The target is a class I SAM-dependent methyltransferase, with the sequence: MQRDQSFDHLAERYDRLGELTPDAVADWLPTVLPDRRRRALDLGCGAGRHAVVLAEYFEHVDAVDLSAPMIDLARRKRPRPNVSYRAAGILETSGQYDFVTSSATLHHVPDLPAVLRHIRSLVAVGGRAALADTVSPRPANPRWWLYGGEVRKLARNLARRNPHAWEIFRLATGDWLDHRVSDRYLSRPGFEQAYGAVFPRGRFERVGSQHAVVWQRPDVTVLI

The starting design is a minibinder of 64 residues, with the sequence: MTEAEQQLSALIAEFARVFPDPAYEEFSREKGEFFRSVLDDIPPEFHGLPTYRELLAEVERRLA

In silico complex, binder last:
Amino acid sequence: MQRDQSFDHLAERYDRLGELTPDAVADWLPTVLPDRRRRALDLGCGAGRHAVVLAEYFEHVDAVDLSAPMIDLARRKRPRPNVSYRAAGILETSGQYDFVTSSATLHHVPDLPAVLRHIRSLVAVGGRAALADTVSPRPANPRWWLYGGEVRKLARNLARRNPHAWEIFRLATGDWLDHRVSDRYLSRPGFEQAYGAVFPRGRFERVGSQHAVVWQRPDVTVLI
Amino acid sequence: MTEAEQQLSALIAEFARVFPDPAYEEFSREKGEFFRSVLDDIPPEFHGLPTYRELLAEVERRLA
């Protein structure tokens, strides 16, 4: 009983925090879309905040997250006729997509090179991958550093008279902070090395506090 | 004090309790320098708050 409540509360708190804060990835995604817009895949979709952005541009969006509670929340809060939500792992996905995206997810995977090669295989000829994740100069961030960063954000929000300033702070520093302490991140150079090894000639760019690669799979009907 | 000043003063007092508390981690120069950088990012109109001035003084004393 307590286990189920904990997962449900965490999913709702995470989604509420995302609703209350700027979403640089959501703003970025329309700037990196491919020419062909039949199918998109959102890996690590959470409660569907990016899947619904993609739904405005693609005939169909498959949205996948390992967390069943997150998928249940996505189906309830963000249903779209052209979005299919599924609780599954990245390696369980198959098919060919004009666009494959992931954000704030791949730092959790145990074998990043294998996962990245699988993602590459899901990109149709002439399609595009746009993959973003948090980077940090340290692999792990201590609680006092995360807490202090949230204090800084709160001060900024109070100065701007954001009516959600305290709610944002409490969501970011409650039980969610315990999960953030356990996260491990690549540095920005480490991100470029790991992703560049799989996505040749990918373009790297900053997306808010995240780093990203945009990779165009060549439309190679005549390559030697 | 304005509502924003009251709220921020309470938060800085909580942050000050976290700063020296061994349960949150030992003091170090890195931690002290980070706390100072957070205080520097607080807008100047709040720098007159007694809790702000007290924490800044403690951080600078520990870094000296």

The site is a largely helical patch of the target, running from R138 to F169. Aromatic side chains (W144, W145, Y147, W166, F169) and aliphatic ones (V151, L154, L158) make it mostly hydrophobic, G148 leaves room for a close approach to the backbone, and R138 and R152 supply positive charge. The binder lays two helices against this surface. Each candidate carries one mutation and is compared with the template, meaning the best design so far. All structures and changes in binding come from computation, not measurement.

The first candidate carries V38->Q, in the binder's second helix, where the valine rests against the target's G148, V151 and R152. Given this mutation, the variant is expected to fall short of the template in binding the target. No reliable bound structure emerges for it. A plausible reading is that glutamine, longer and polar, cannot satisfy its amide in a spot that suits a compact hydrocarbon.

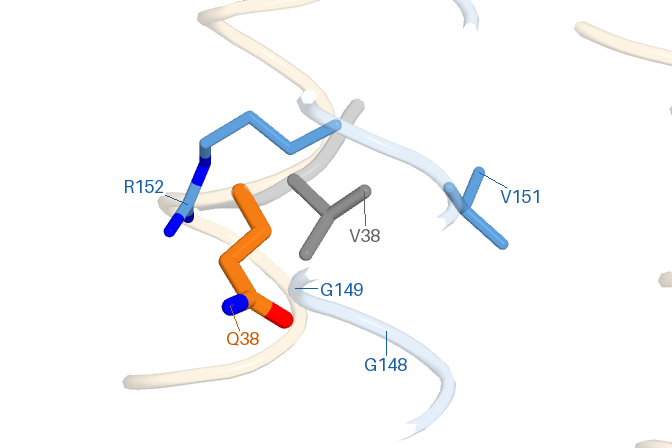
V38->Q is laid onto the template's pose near target G148, G149, V151 and R152, with the old side chain gray, the new one orange and the target's residues blue. These views use one predicted model apiece and draw its polar contacts as dashes; the text counts only contacts that most of the models share.

In the first helix, Q7->I replaces a glutamine that both leans on the target's W166 and forms a hydrogen bond with it. The complex with this variant is predicted to be less tight than that with the template. The model cannot place the variant with confidence. Isoleucine has no side-chain group for hydrogen bonding, and its branching near the backbone may also fit poorly beside the indole ring.

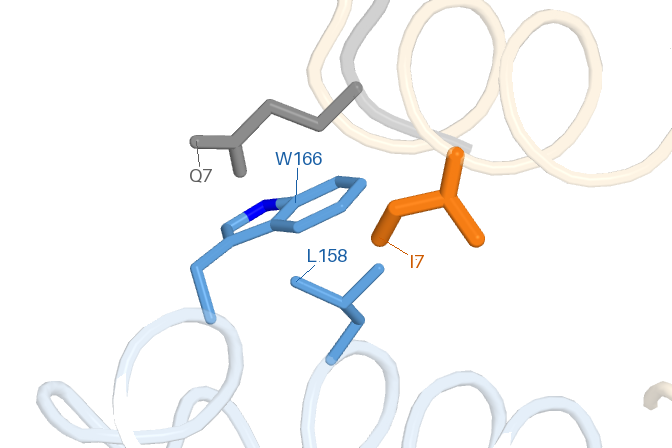
Q7->I is laid onto the template's pose beside target L158 and W166.

F34->M alters the second helix, where the phenylalanine ring lies against the target's W144, W145 and G148. Computed affinity following this mutation turns out lower. The methionine's contacts are uncertain, but hydrophobicity alone seems insufficient here. A flat, rigid ring probably covers the surface over a glycine and meets the neighbouring tryptophans better than a flexible chain does.

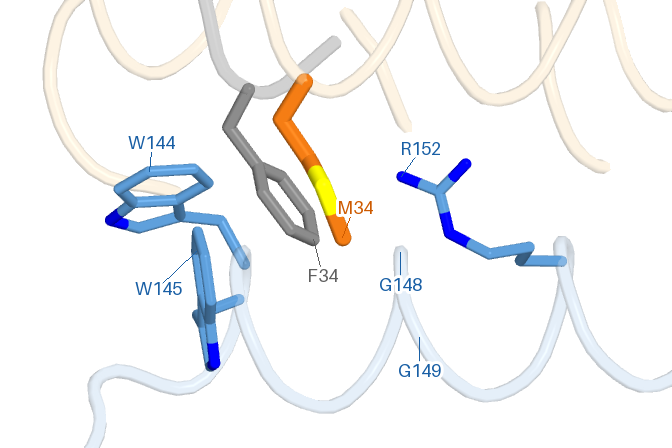
F34->M is shown with target W144, W145, G148, G149 and R152.

The same ring, beside the same tryptophans, is next exchanged for a charged side chain in F34->K. This variant brings a predicted loss of affinity, and its position on the target is unresolved. Lysine, like methionine, lacks a ring, and it would also carry a positive charge into a hydrophobic spot near the target's R152. Either feature could account for the loss.

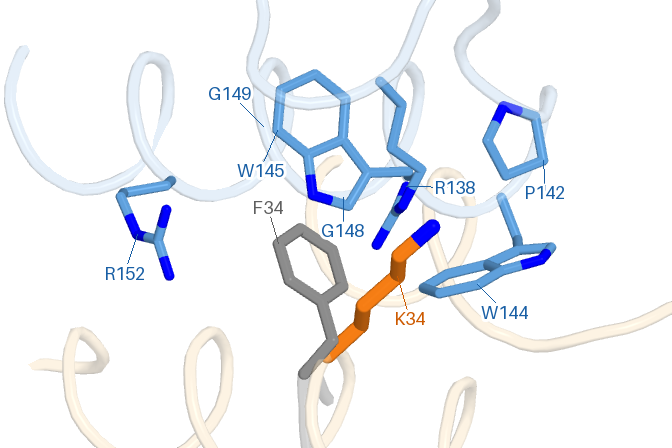
F34->K is laid onto the template's pose among target residues including W144, W145, G148 and R152.

Q7->D returns to the binder glutamine that packs against and hydrogen-bonds to the target's W166. When this variant is assessed, its modelled binding is on par with that of the template. Aspartate keeps both interactions with W166 and also touches the target's L158. Set beside the isoleucine result, this suggests that a polar group able to accept a hydrogen bond suits the position in this template. With no clear advantage to aspartate, Q7 stays.

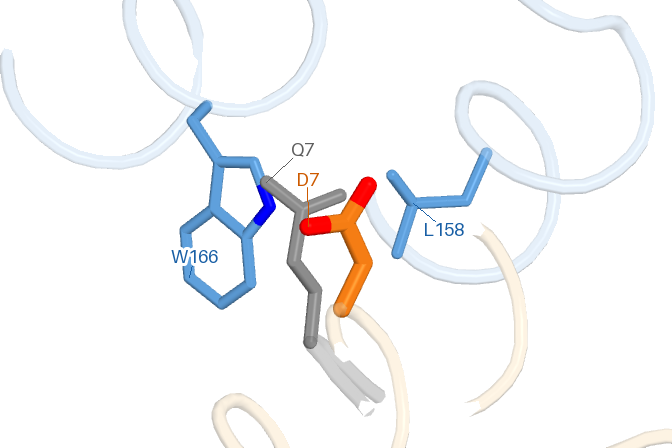
Q7->D is shown next to target L158 and W166.

E14->Y puts an aromatic ring on the first helix, in place of a glutamate that only grazes the target's Y147. With this mutation, the candidate is expected to bind less well than the template. It yields no trustworthy pose, and so no evidence that the two tyrosines would stack. The marginal contact of the original glutamate does not explain the loss.

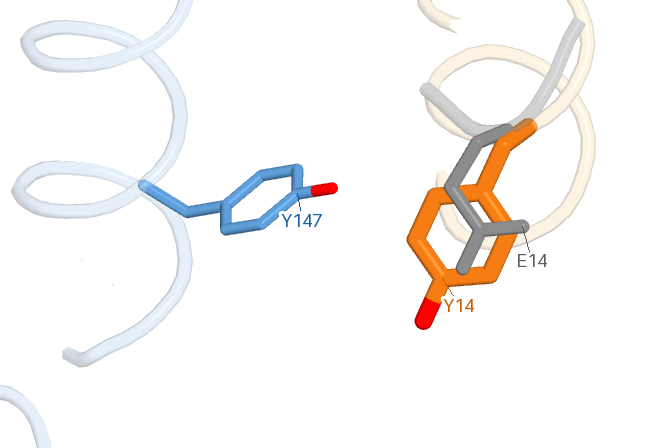
E14->Y is shown beside target Y147.

On the second helix, E30->S shortens a residue that forms a salt bridge with the target's R138 and lies against W144. The resulting complex is predicted to hold together less tightly than the template's, and its geometry is uncertain. Serine is neutral and much shorter than glutamate, so the likely cost is the charge pair with R138, perhaps along with some packing.

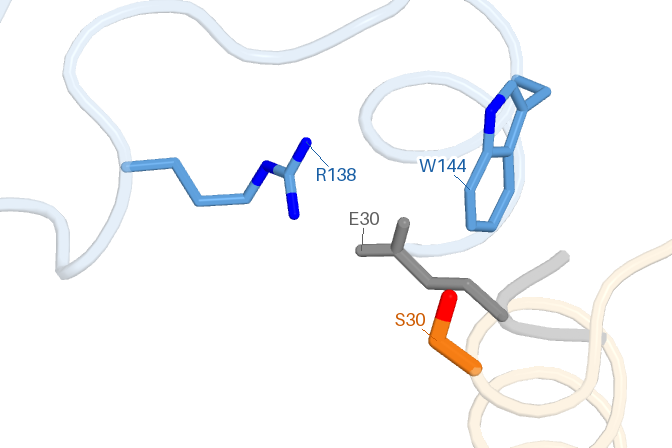
E30->S is shown with target R138 and W144.

D41->K reverses a charge farther along that helix, where the aspartate sits against the target's R152 in a salt bridge. Predicted affinity after the reversal comes out lower. Although no dependable structure is available, electrostatics offers a simple interpretation: an attraction to the arginine has been replaced by a repulsion.

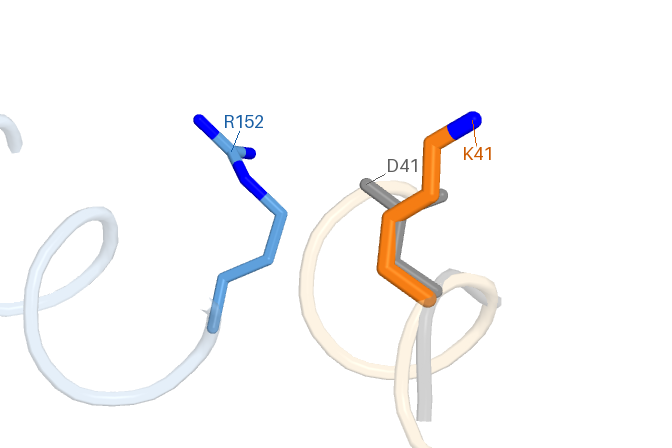
D41->K is shown next to target R152.

K31->I concerns a lysine of the second helix that lies against the target's W144. This variant registers a loss in computed affinity, with no well-defined placement on the target. A lysine beside a tryptophan can lay its long methylene chain along the ring and may offer its charge to the aromatic face. Isoleucine, though more hydrophobic, may be too short and branched to reproduce that fit.

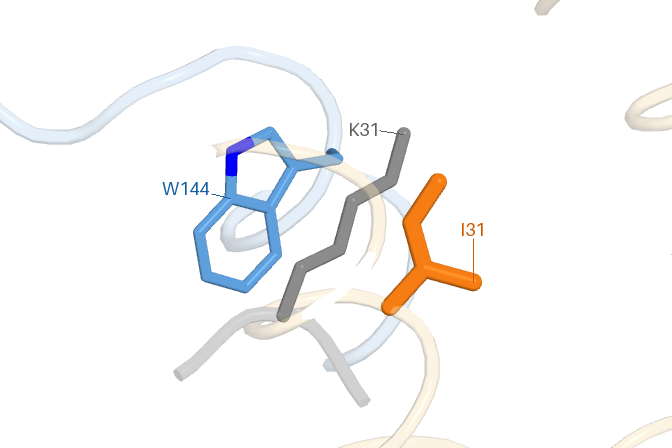
K31->I is laid onto the template's pose beside target W144.

S37->N trades one polar side chain for another in the second helix, at a serine that hydrogen-bonds to the target's R152. The binding predicted for this candidate is weaker than the template's. Where the asparagine would sit is unclear. It too can accept a hydrogen bond, so the difficulty is probably geometric, with the larger amide holding its oxygen at a less useful distance or angle.

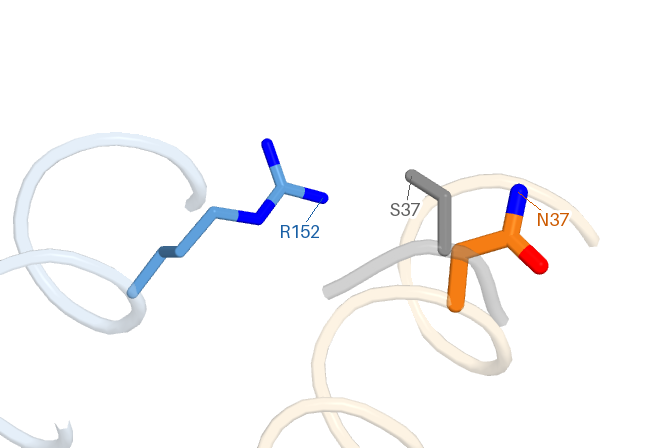
S37->N is shown with target R152.

D41->L gives the binder a neutral, hydrophobic residue in place of the aspartate paired with the target's R152. Given leucine here, the variant is expected to trail the template in binding, and it cannot be positioned reliably. Since removing the charge and reversing it are both unfavourable, repulsion need not be the whole explanation for the lysine result. The missing salt bridge is the likelier common cause.

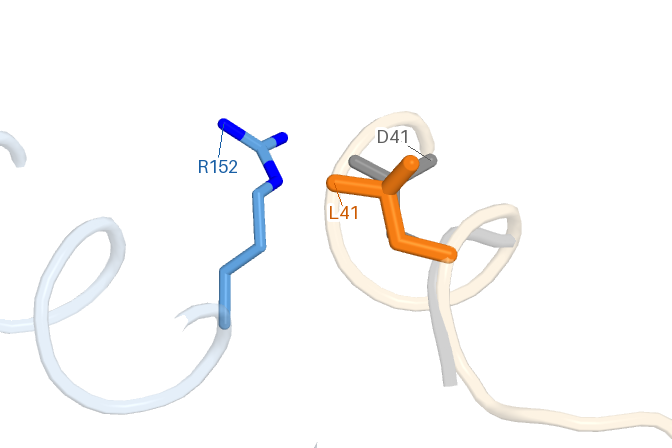
D41->L is laid onto the template's pose next to target R152.

V18->M lengthens a side chain near the end of the first helix, where the valine touches only the target's Y147. The complex with this variant is predicted to be far tighter than that with the template. Methionine keeps the contact with Y147 and extends to the target's R143 and W144. Its long, unbranched chain appears to fill space that valine cannot reach, and methionine is generally better suited to a helix as well.

The interface also adjusts elsewhere. Binder L8 meets target W166, binder I42 meets target V151, and binder L11 gains a backbone hydrogen bond to target Y147. In exchange, L11 leaves target L154, binder F15 leaves V151, and binder Q7 loses its hydrogen bond to W166, which is evidently dispensable in this arrangement. Some of the benefit may come from these shifts. The M18 variant becomes the template.

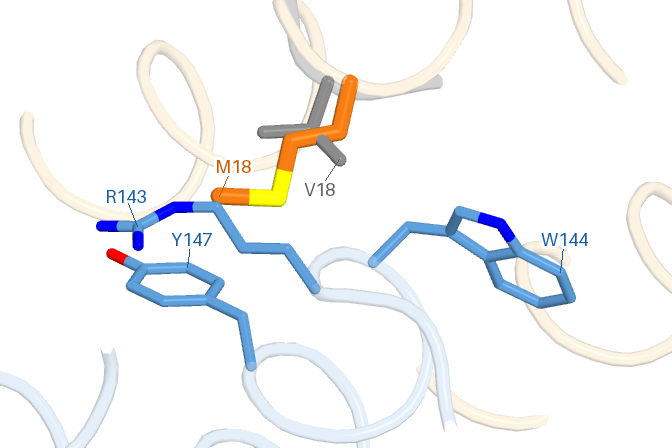
V18->M is shown with target R143, W144 and Y147, with the previous binder laid onto the new pose.

L11->A trims a leucine in the middle of the first helix, which in this template contacts the target's V151, W166 and F169 and makes the backbone hydrogen bond to Y147. Modelled affinity following the mutation turns out higher. Alanine itself touches only F169, but binder A4 now reaches target L158, and binder L8 moves from target W166 to L154 and A155. The contact between binder I42 and target V151 is lost. A smaller residue may let the helix settle differently, so that its neighbours gain more than it gives up. A11 is carried forward with M18 in the new template.

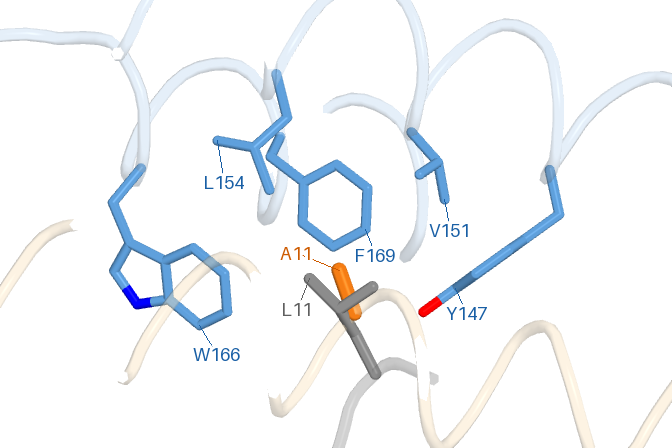
L11->A is shown among target Y147, V151, L154, W166 and F169.

L8->W enlarges the leucine of the first helix that now rests on the target's L154 and A155. The prediction for this variant is parity with the template in affinity. Tryptophan keeps those partners and spreads onto the target's V151, L158 and W166, while binder A11 gains a backbone hydrogen bond to Y147 and binder I42 returns to V151. However, the binder's A4, F15 and P43 lose their respective contacts with the target's L158, V151 and A155. The gains and losses seem to cancel, and the template keeps L8.

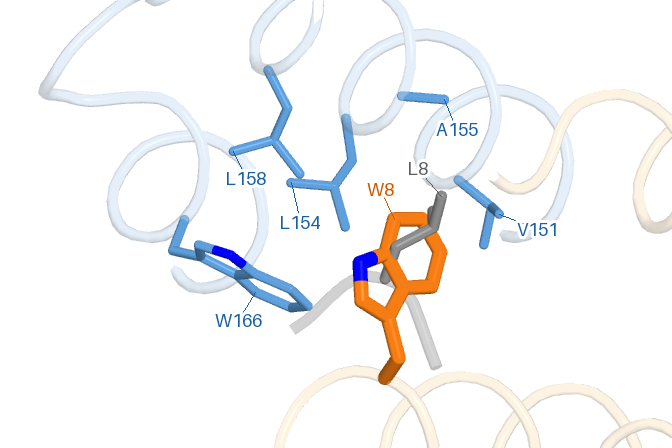
L8->W is shown with target V151, L154, A155, L158 and W166.

E45->Q neutralizes a glutamate in the loop after the binder's second helix, where it scarcely reaches the target's A159. On assessment, this candidate's computed binding is about level with the template's. Glutamine does settle against A159, but a small peripheral contact probably adds little, and the charge appears unimportant here. The mutation is not retained.

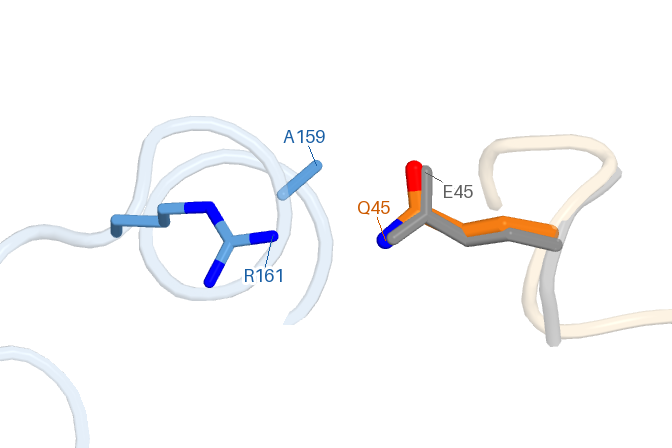
E45->Q is shown near target A159 and R161.

F34->H places a smaller, more polar ring where the binder's phenylalanine covers the target's W144, W145 and G148. Given this mutation, the variant is expected to roughly equal the template in binding the target. Histidine preserves those contacts and adds a hydrogen bond to the backbone of W145. Its tolerance supports the idea that a flat ring matters here, although methionine and lysine were tried on an earlier template. The hydrogen bond may offset the cost of burying a more polar ring, and F34 remains in place.

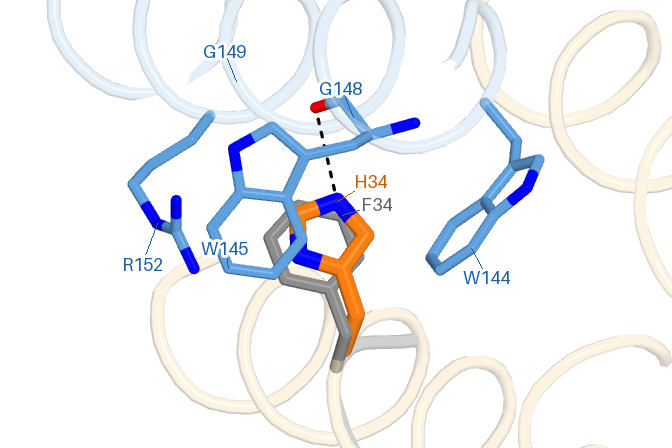
F34->H is shown among target W144, W145, G148, G149 and R152.

The best design overall combines V18->M with L11->A. It is predicted to bind far better than the starting design, and its interface is modelled with confidence. Its sequence is: MTEAEQQLSAAIAEFARMFPDPAYEEFSREKGEFFRSVLDDIPPEFHGLPTYRELLAEVERRLA

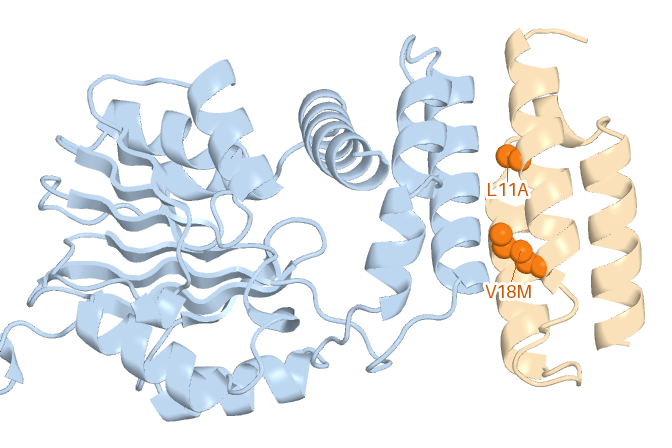
The whole final complex is shown with the target pale blue, the binder pale orange, and the side chains introduced by V18->M and L11->A as orange spheres.

For this target, the predictions favor a helical binder with a closely fitted hydrophobic face and polar partners for the flanking arginines. On the first helix, position 18 benefits most from a long, flexible, nonpolar side chain, with methionine spanning the target's R143, W144 and Y147. With that methionine present, position 11 does better as alanine than as leucine. The binder's A4, L8 and F15 extend the packing, and extra bulk at position 8 brings no net gain. Position 7, beside the target's W166, accepts glutamine or aspartate more readily than isoleucine, at least in the starting design.

On the second helix, the predictions favor an aromatic ring at position 34 against the target's W144, W145 and G148, a compact nonpolar residue at 38 against G148 and V151, and the long chain of lysine at 31 along W144. They also favor acidic residues at 30 and 41, paired with the target's R138 and R152 respectively, and a small hydrogen-bonding serine at 37 beside R152. The changes to avoid are removing either salt bridge, replacing the ring at 34 with a flexible chain, putting a longer polar residue at 38, and assuming that a greasier or aromatic residue, such as isoleucine at 31 or tyrosine at 14, will help merely because a target ring is nearby.